# An antibody against a MmcQ/YjbR family DNA-binding protein

The surface covered by this antibody Fv spanned several strands and adjoining loops of a bacterial MmcQ/YjbR family DNA-binding protein. The loops presented a tryptophan, a tyrosine and histidines, while the strands carried a mixture of hydrophobic, acidic and basic side chains.

Target sequence: MPRKKPIDRVRQICLALPEAVEKEAWGEPTFRVHDKIFAQYEDNHDNSRVTGLWCKAPDGAQAFLVAGDPARYYVPKYVGHKGWIGIRMDVDVDWPMVAELVRDSYRIIAPRRLAELIE

Starting antibody: VH: EVQLVQSGAEVKKPGASVKVSCKASGYTFTDHHMHWVRQAPGQGLEWIGGIRISKDKAVYRRKFQGRVTMTADTSTSTVYMELSSLRSEDTAVYYCARMDFILGFDVWGQGTLVTVSS VL: DVQVTQSPSSLSASVGDRVTITCRSSQSPYDNIYTGELSWYLHKPGKAPQLLIYEASNRASGVPDRFSGSGSGTDFTLTISSLQPEDFATYYCMQYYDTIVTFGQGTKVEIK

Structure prediction before any mutation:
Amino acid sequence: MPRKKPIDRVRQICLALPEAVEKEAWGEPTFRVHDKIFAQYEDNHDNSRVTGLWCKAPDGAQAFLVAGDPARYYVPKYVGHKGWIGIRMDVDVDWPMVAELVRDSYRIIAPRRLAELIE
Amino acid sequence: EVQLVQSGAEVKKPGASVKVSCKASGYTFTDHHMHWVRQAPGQGLEWIGGIRISKDKAVYRRKFQGRVTMTADTSTSTVYMELSSLRSEDTAVYYCARMDFILGFDVWGQGTLVTVSS
Amino acid sequence: DVQVTQSPSSLSASVGDRVTITCRSSQSPYDNIYTGELSWYLHKPGKAPQLLIYEASNRASGVPDRFSGSGSGTDFTLTISSLQPEDFATYYCMQYYDTIVTFGQGTKVEIK
């Protein structure tokens, strides 16, 4: 039985959210609500040699996560200064935490009506 | 020092194709996207498209879809833009520009004049 | 497609004048990884365009303090606080939204 790839688990988490869709940008999967990206999968983006997931993080969460676990969390290229968090997908992944971070990003990005549906 | 050096001016007849090159130096070529922007006489800047070099993925403005192809040669750190079925209104200076998603177009080539005349 | 409308199309000014140029985008640039805040460029004939302002309000390296940008969402302004002889040029705003680049139509700043 083939081992499930990280992107397959990311799809399960992201596409379970209300009105979430997947759309490619520059060869990478993005996950969107009303055409706004709440998660982006990165496979060696611009020769980074990193496989990761970028999510919008609540205020202070990026700094907290990166300082607390730099093996799993990083400041992503381009959007790190906007408070997005990078989650390594090429190491041992904490899937419950990924699900929580994706839901947090969705709540920040989605219209209030939709964000309220997920708690 | 980051530099983009483009090929020389071209004179073409209507219906022909032109291929403009843009050689990059001073940075890791695959770390950025490369875009093409033109300016026709008396007109503003017009975006043509861009290429994500690391994935060989191009995006083109709808107006140019079907007439433009962007490619990259990582062995020579060179991007090419080929525009086919040329018309007189394609007469313009063509620029390559490095895209940084924070800065925008932070480095530009010197421009290549393409003249399309009967 | 995103539309970017720049105003005015041209203006005449004297050295020392304050100049204000506006851009309006049909789409807000926030909340998309491949969407940046509006940037501003200076372009003189025979030269490559030059980045002036990125992310709405940050001056690019080497850009004098007299240039400032402001705005957010859909409305943006470039201000030149005291126009200098080298500032007579055409100015463009640009938005990068979901992989697509759109330039404003340009504002030509001419000597009065």

All structures and effects described here were predicted, and none rests on a binding measurement. Residues are numbered sequentially along each chain, without an antibody numbering scheme. Each design was compared with the parent, meaning the best design up to that point.

## CDR-H3 and the CDR-L1 edge

With heavy-chain Leu103→Glu / light-chain Thr35→Asp, predicted affinity rose, and this design became the parent. Light-chain Thr35 had only grazed target Lys82, whereas the aspartate formed a salt bridge and a backbone hydrogen bond with it. Light-chain Tyr97 also gained a hydrogen bond to target Asp35, and light-chain Thr99 settled against target Ala25. Heavy-chain position 103 made no lasting contact before or after. This design alone could not show which mutation mattered.

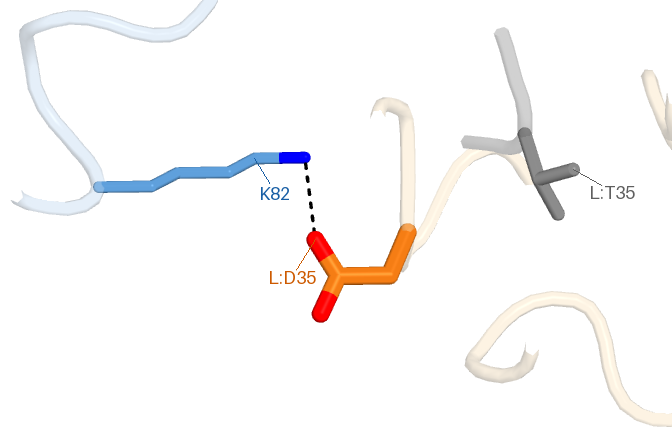
Light-chain Thr35→Asp beside target Lys82, with the old binder laid onto the new pose, the old side chain gray, the new one orange and the target residue blue. Each close-up shows one of several predicted models, with close polar atoms joined by dashes; a bond that most other predictions lack is treated as absent in the text.

The reversal, light-chain Asp35→Thr, left predicted binding about the same. Target Lys82 lost its bonds to this position and its salt bridge to light-chain Glu55, while light-chain Tyr30 picked up contacts with target Asp35 and Lys36. The aspartate therefore seemed dispensable. The earlier gain may have owed more to heavy-chain Glu103, although no direct contact explained how. The parent kept both mutations.

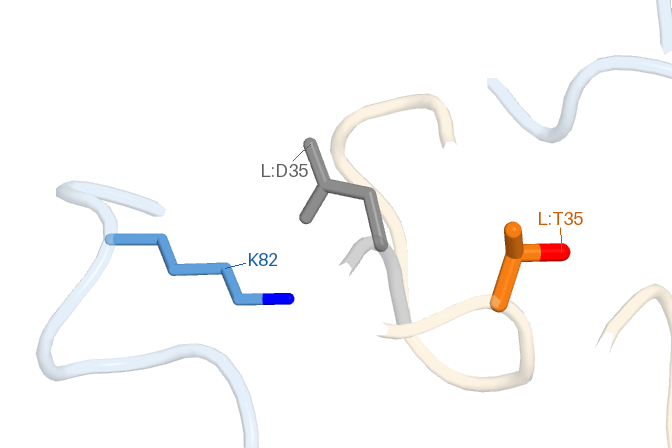
Light-chain Asp35→Thr beside target Lys82.

## CDR-L3 and the charged patch

Light-chain Asp98→Asn weakened predicted binding and was not kept. The aspartate had formed salt bridges with target Lys23 and Arg32, despite lying near the like charge of target Asp35. Asparagine, similar in shape but neutral, instead hydrogen-bonded to target Arg32 and Asp35. Attraction to the basic residues apparently outweighed repulsion from the acidic one.

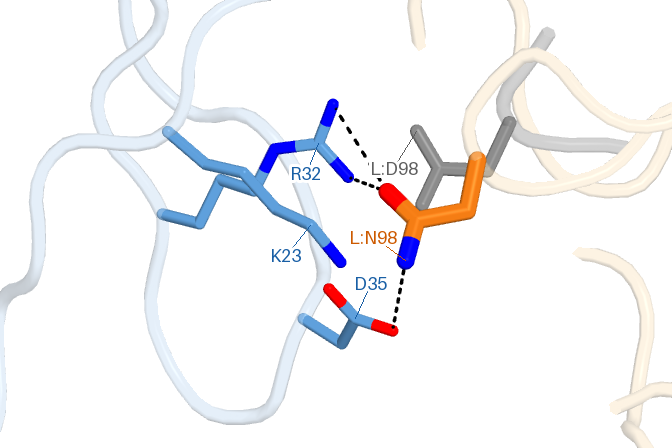
Light-chain Asp98→Asn with target Lys23, Arg32 and Asp35.

## The target's aromatic loops

Heavy-chain Gly50→Met made the antibody far less likely to bind, by the model, and was discarded. The glycine had lain just within reach of target Trp26. The variant could not be placed reliably on the target, so its contacts were unknown, but a long side chain may have filled space needed by the tryptophan or the surrounding antibody residues.

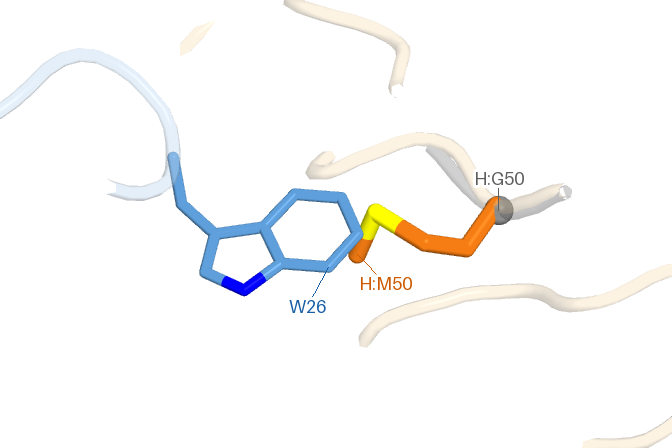
Heavy-chain Gly50→Met near target Trp26, with the variant laid onto the parent's pose.

Predicted affinity fell with heavy-chain Phe101→Thr, so the parent stood. Both residues rested against target Tyr78, but a small, polar threonine probably offered that ring a poorer surface than phenylalanine did. Contacts also disappeared elsewhere, including the hydrogen bond from heavy-chain Thr30 to target Asn47 and the salt bridge from light-chain Glu55 to target Lys82.

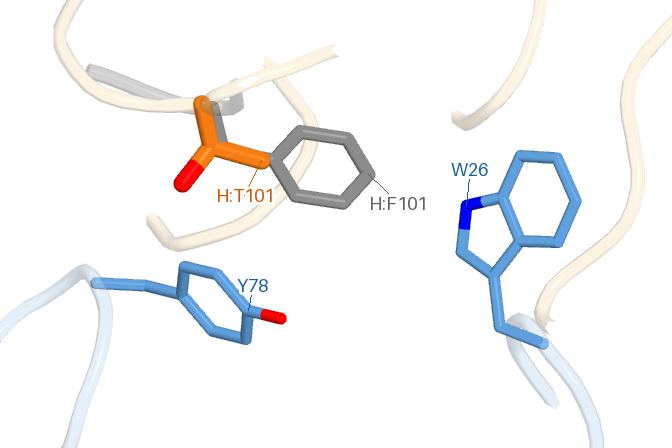
Heavy-chain Phe101→Thr with target Trp26 and Tyr78.

Light-chain Glu55→Gln made little difference to predicted affinity and was not adopted. Glutamate had hydrogen-bonded to target His81 and paired with target Lys82, whereas glutamine merely brushed His81. Those bonds evidently contributed little overall, perhaps because polar groups must give up favorable interactions with water in order to pair.

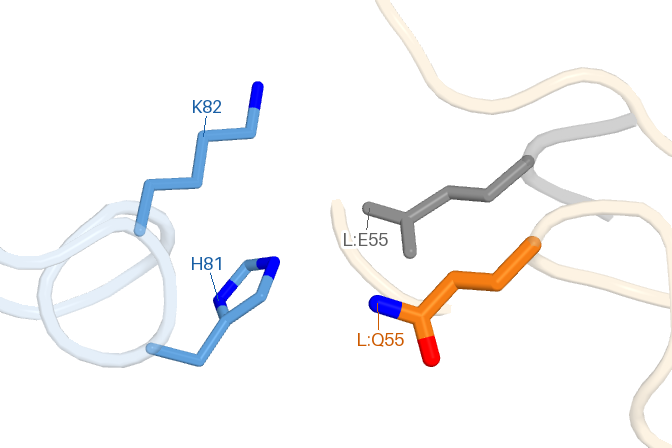
Light-chain Glu55→Gln with target His81 and Lys82.

## CDR-H1, CDR-H2 and their neighbors

For heavy-chain His33→Leu / Val59→Trp, predicted binding was much weaker, and the pair was dropped. Both positions still lay against target Trp26, but heavy-chain Lys57 lost its contact with that ring and heavy-chain Phe101 gained one. The bulky new tryptophan may have rearranged the site, or leucine may have been a poor substitute for the flat histidine. Neither mutation was tested alone.

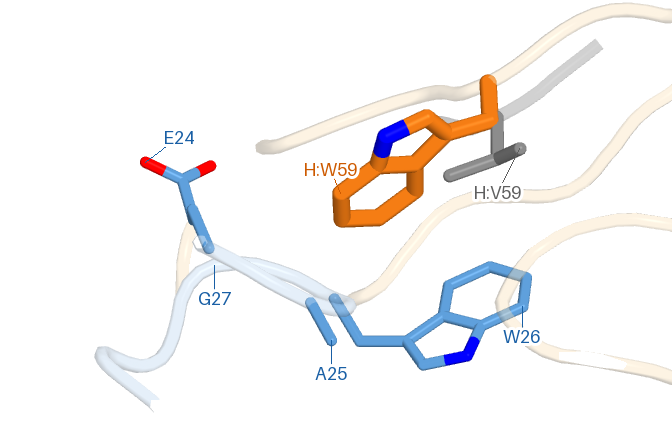
Heavy-chain Val59→Trp with target Glu24, Ala25, Trp26 and Gly27.

Heavy-chain Arg52→Tyr / light-chain Tyr97→His lowered predicted affinity, leaving the parent in place. The arginine had hydrogen-bonded to the backbone of target Trp26 and formed salt bridges with target Glu42 and Asp46. Tyrosine kept the packing and hydrogen-bonded to target His45 and the Asp46 backbone, but offered no positive charge to this acidic region. Meanwhile, light-chain His97 did not maintain the hydrogen bond to target Asp35. Either change could have caused the decline.

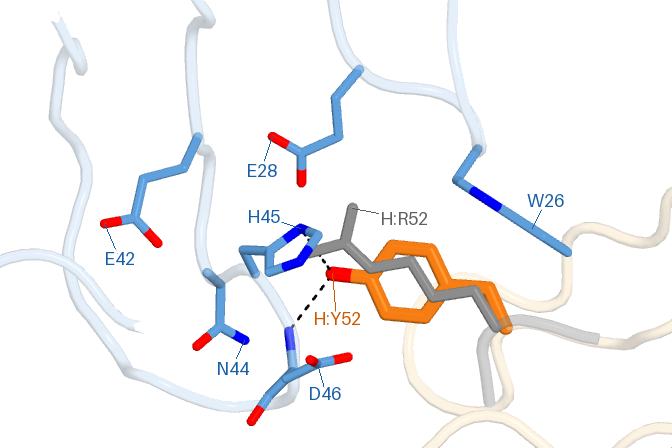
Heavy-chain Arg52→Tyr with target Trp26, Glu28, Glu42, Asn44, His45 and Asp46.

After heavy-chain Thr30→Ser, the antibody was about as likely to bind, by the model, and threonine was retained. Serine lost the hydrogen bond to target Asn47 and only skimmed target Asp46, which suggested that this bond carried little weight.

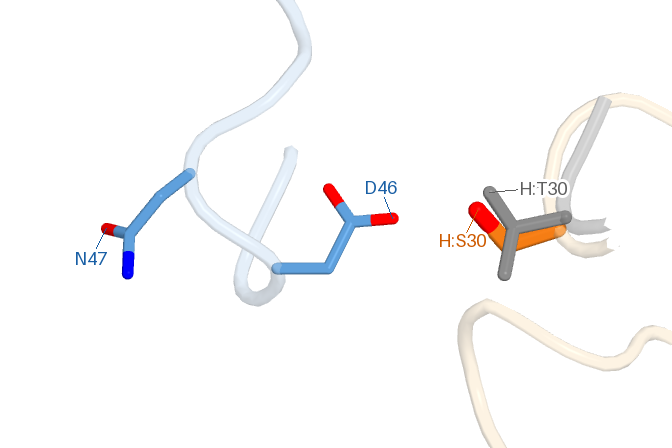
Heavy-chain Thr30→Ser with target Asp46 and Asn47.

## Around target Tyr78 and Trp26

Heavy-chain Phe101→Val gave weaker predicted binding and was set aside. Valine still touched target Tyr78, but hydrogen bonds from heavy-chain Thr30 to target Asn47 and from heavy-chain Asp31 to target Lys77 were lost. Valine resembles threonine in shape but is nonpolar, so their shared outcome pointed to a need for phenylalanine's size or aromatic face, beyond hydrophobicity alone.

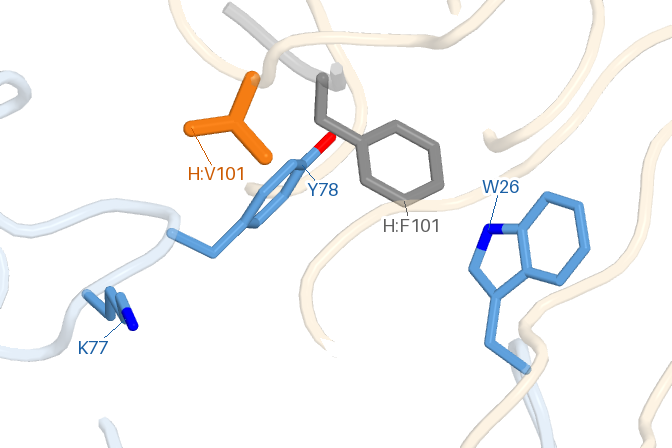
Heavy-chain Phe101→Val with target Trp26, Lys77 and Tyr78.

Predicted affinity held roughly steady with light-chain Tyr96→Arg, which was not carried forward. The tyrosine's hydrogen bond to target Trp26 vanished, and arginine found no stable partner. New hydrogen bonds from light-chain Asn32 to the backbone of target Asp35 and Ile37 may have offset this and other losses.

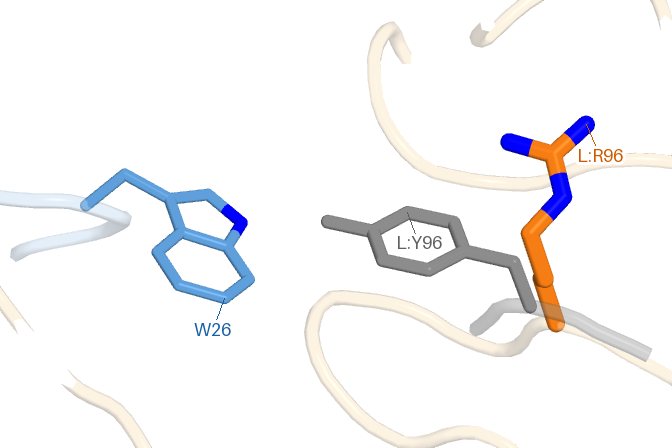
Light-chain Tyr96→Arg near target Trp26.

With heavy-chain Gly50→Tyr, predicted affinity fell sharply, and glycine stayed. As with methionine, no dependable model of the complex emerged. A flexible chain and an aromatic ring had now fared alike, supporting the inference that there was no room for bulk at this position beside target Trp26.

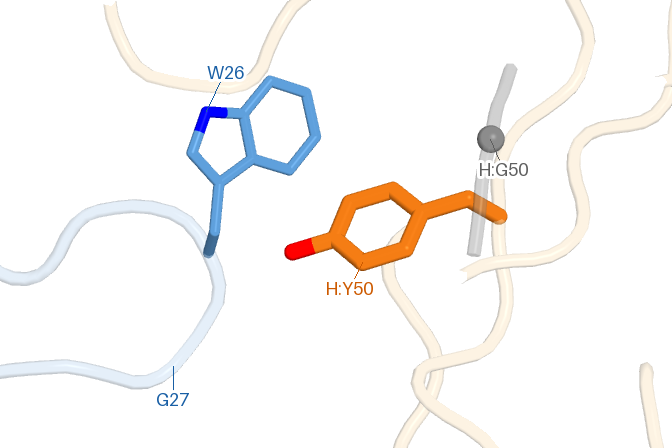
Heavy-chain Gly50→Tyr near target Trp26 and Gly27.

Heavy-chain Ile102→Arg / light-chain Leu38→Val produced no clear change in predicted binding, and the parent remained. Isoleucine had leaned on target Tyr78 and His81. Arginine gave up the tyrosine but stayed against the histidine and hydrogen-bonded to it, possibly an even exchange. Light-chain position 38 had no persistent target contact in either form.

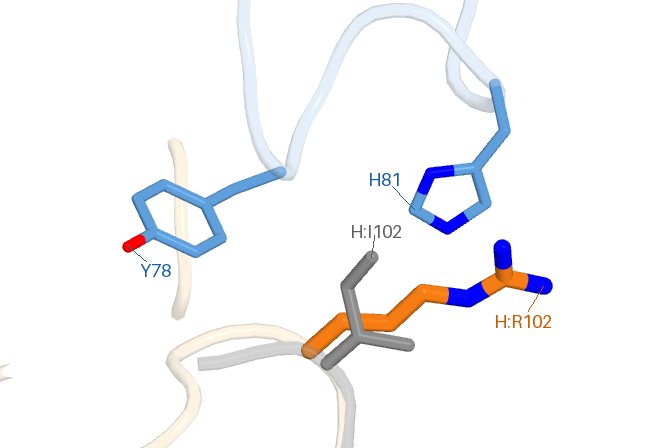
Heavy-chain Ile102→Arg with target Tyr78 and His81.

## CDR-L1 and the hydrophobic patch

Light-chain Ile33→Phe strengthened predicted binding and became the parent. Isoleucine had nestled among target Ile37, Gln40, Trp54, Val79 and Trp84. Phenylalanine met the same residues and added a backbone hydrogen bond with target Lys82, whose salt bridge shifted from light-chain Glu55 to light-chain Glu37. The larger, flat ring probably filled this mostly hydrophobic patch more fully and suited its tryptophans.

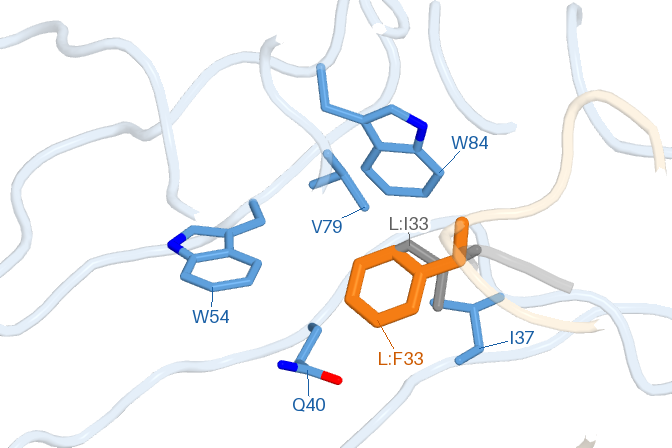
Light-chain Ile33→Phe with target Ile37, Gln40, Trp54, Val79 and Trp84.

## The whole interface

The best design carried heavy-chain Leu103→Glu and light-chain Ile33→Phe / Thr35→Asp. Its predicted binding was far stronger than that of the starting antibody, although confidence in the modelled interface was only moderate.

Final antibody: VH: EVQLVQSGAEVKKPGASVKVSCKASGYTFTDHHMHWVRQAPGQGLEWIGGIRISKDKAVYRRKFQGRVTMTADTSTSTVYMELSSLRSEDTAVYYCARMDFIEGFDVWGQGTLVTVSS VL: DVQVTQSPSSLSASVGDRVTITCRSSQSPYDNFYDGELSWYLHKPGKAPQLLIYEASNRASGVPDRFSGSGSGTDFTLTISSLQPEDFATYYCMQYYDTIVTFGQGTKVEIK

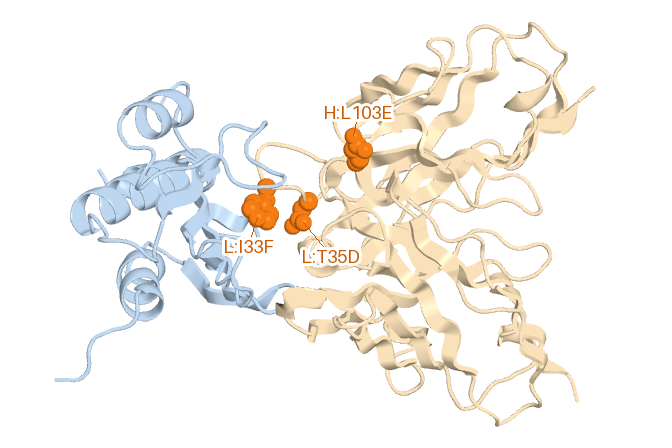
The final complex, with the target pale blue, the antibody pale orange and the side chains that differ from the start as orange spheres.

The predictions favored aromatic side chains at light-chain position 33, against the patch around target Trp54 and Trp84, and at heavy-chain position 101, against target Tyr78. They also favored a negative charge at light-chain position 98, facing target Lys23 and Arg32. Around target Trp26, they supported keeping heavy-chain Gly50 and, on the less certain evidence of paired mutations, heavy-chain His33, Val59 and the positively charged Arg52. Heavy-chain Glu103 may have helped indirectly.

The polar contacts of heavy-chain Thr30 and light-chain Asp35, Glu55 and Tyr96 each appeared replaceable. The changes to avoid, by the model, were adding bulk beside target Trp26, shrinking heavy-chain Phe101 and neutralizing light-chain Asp98.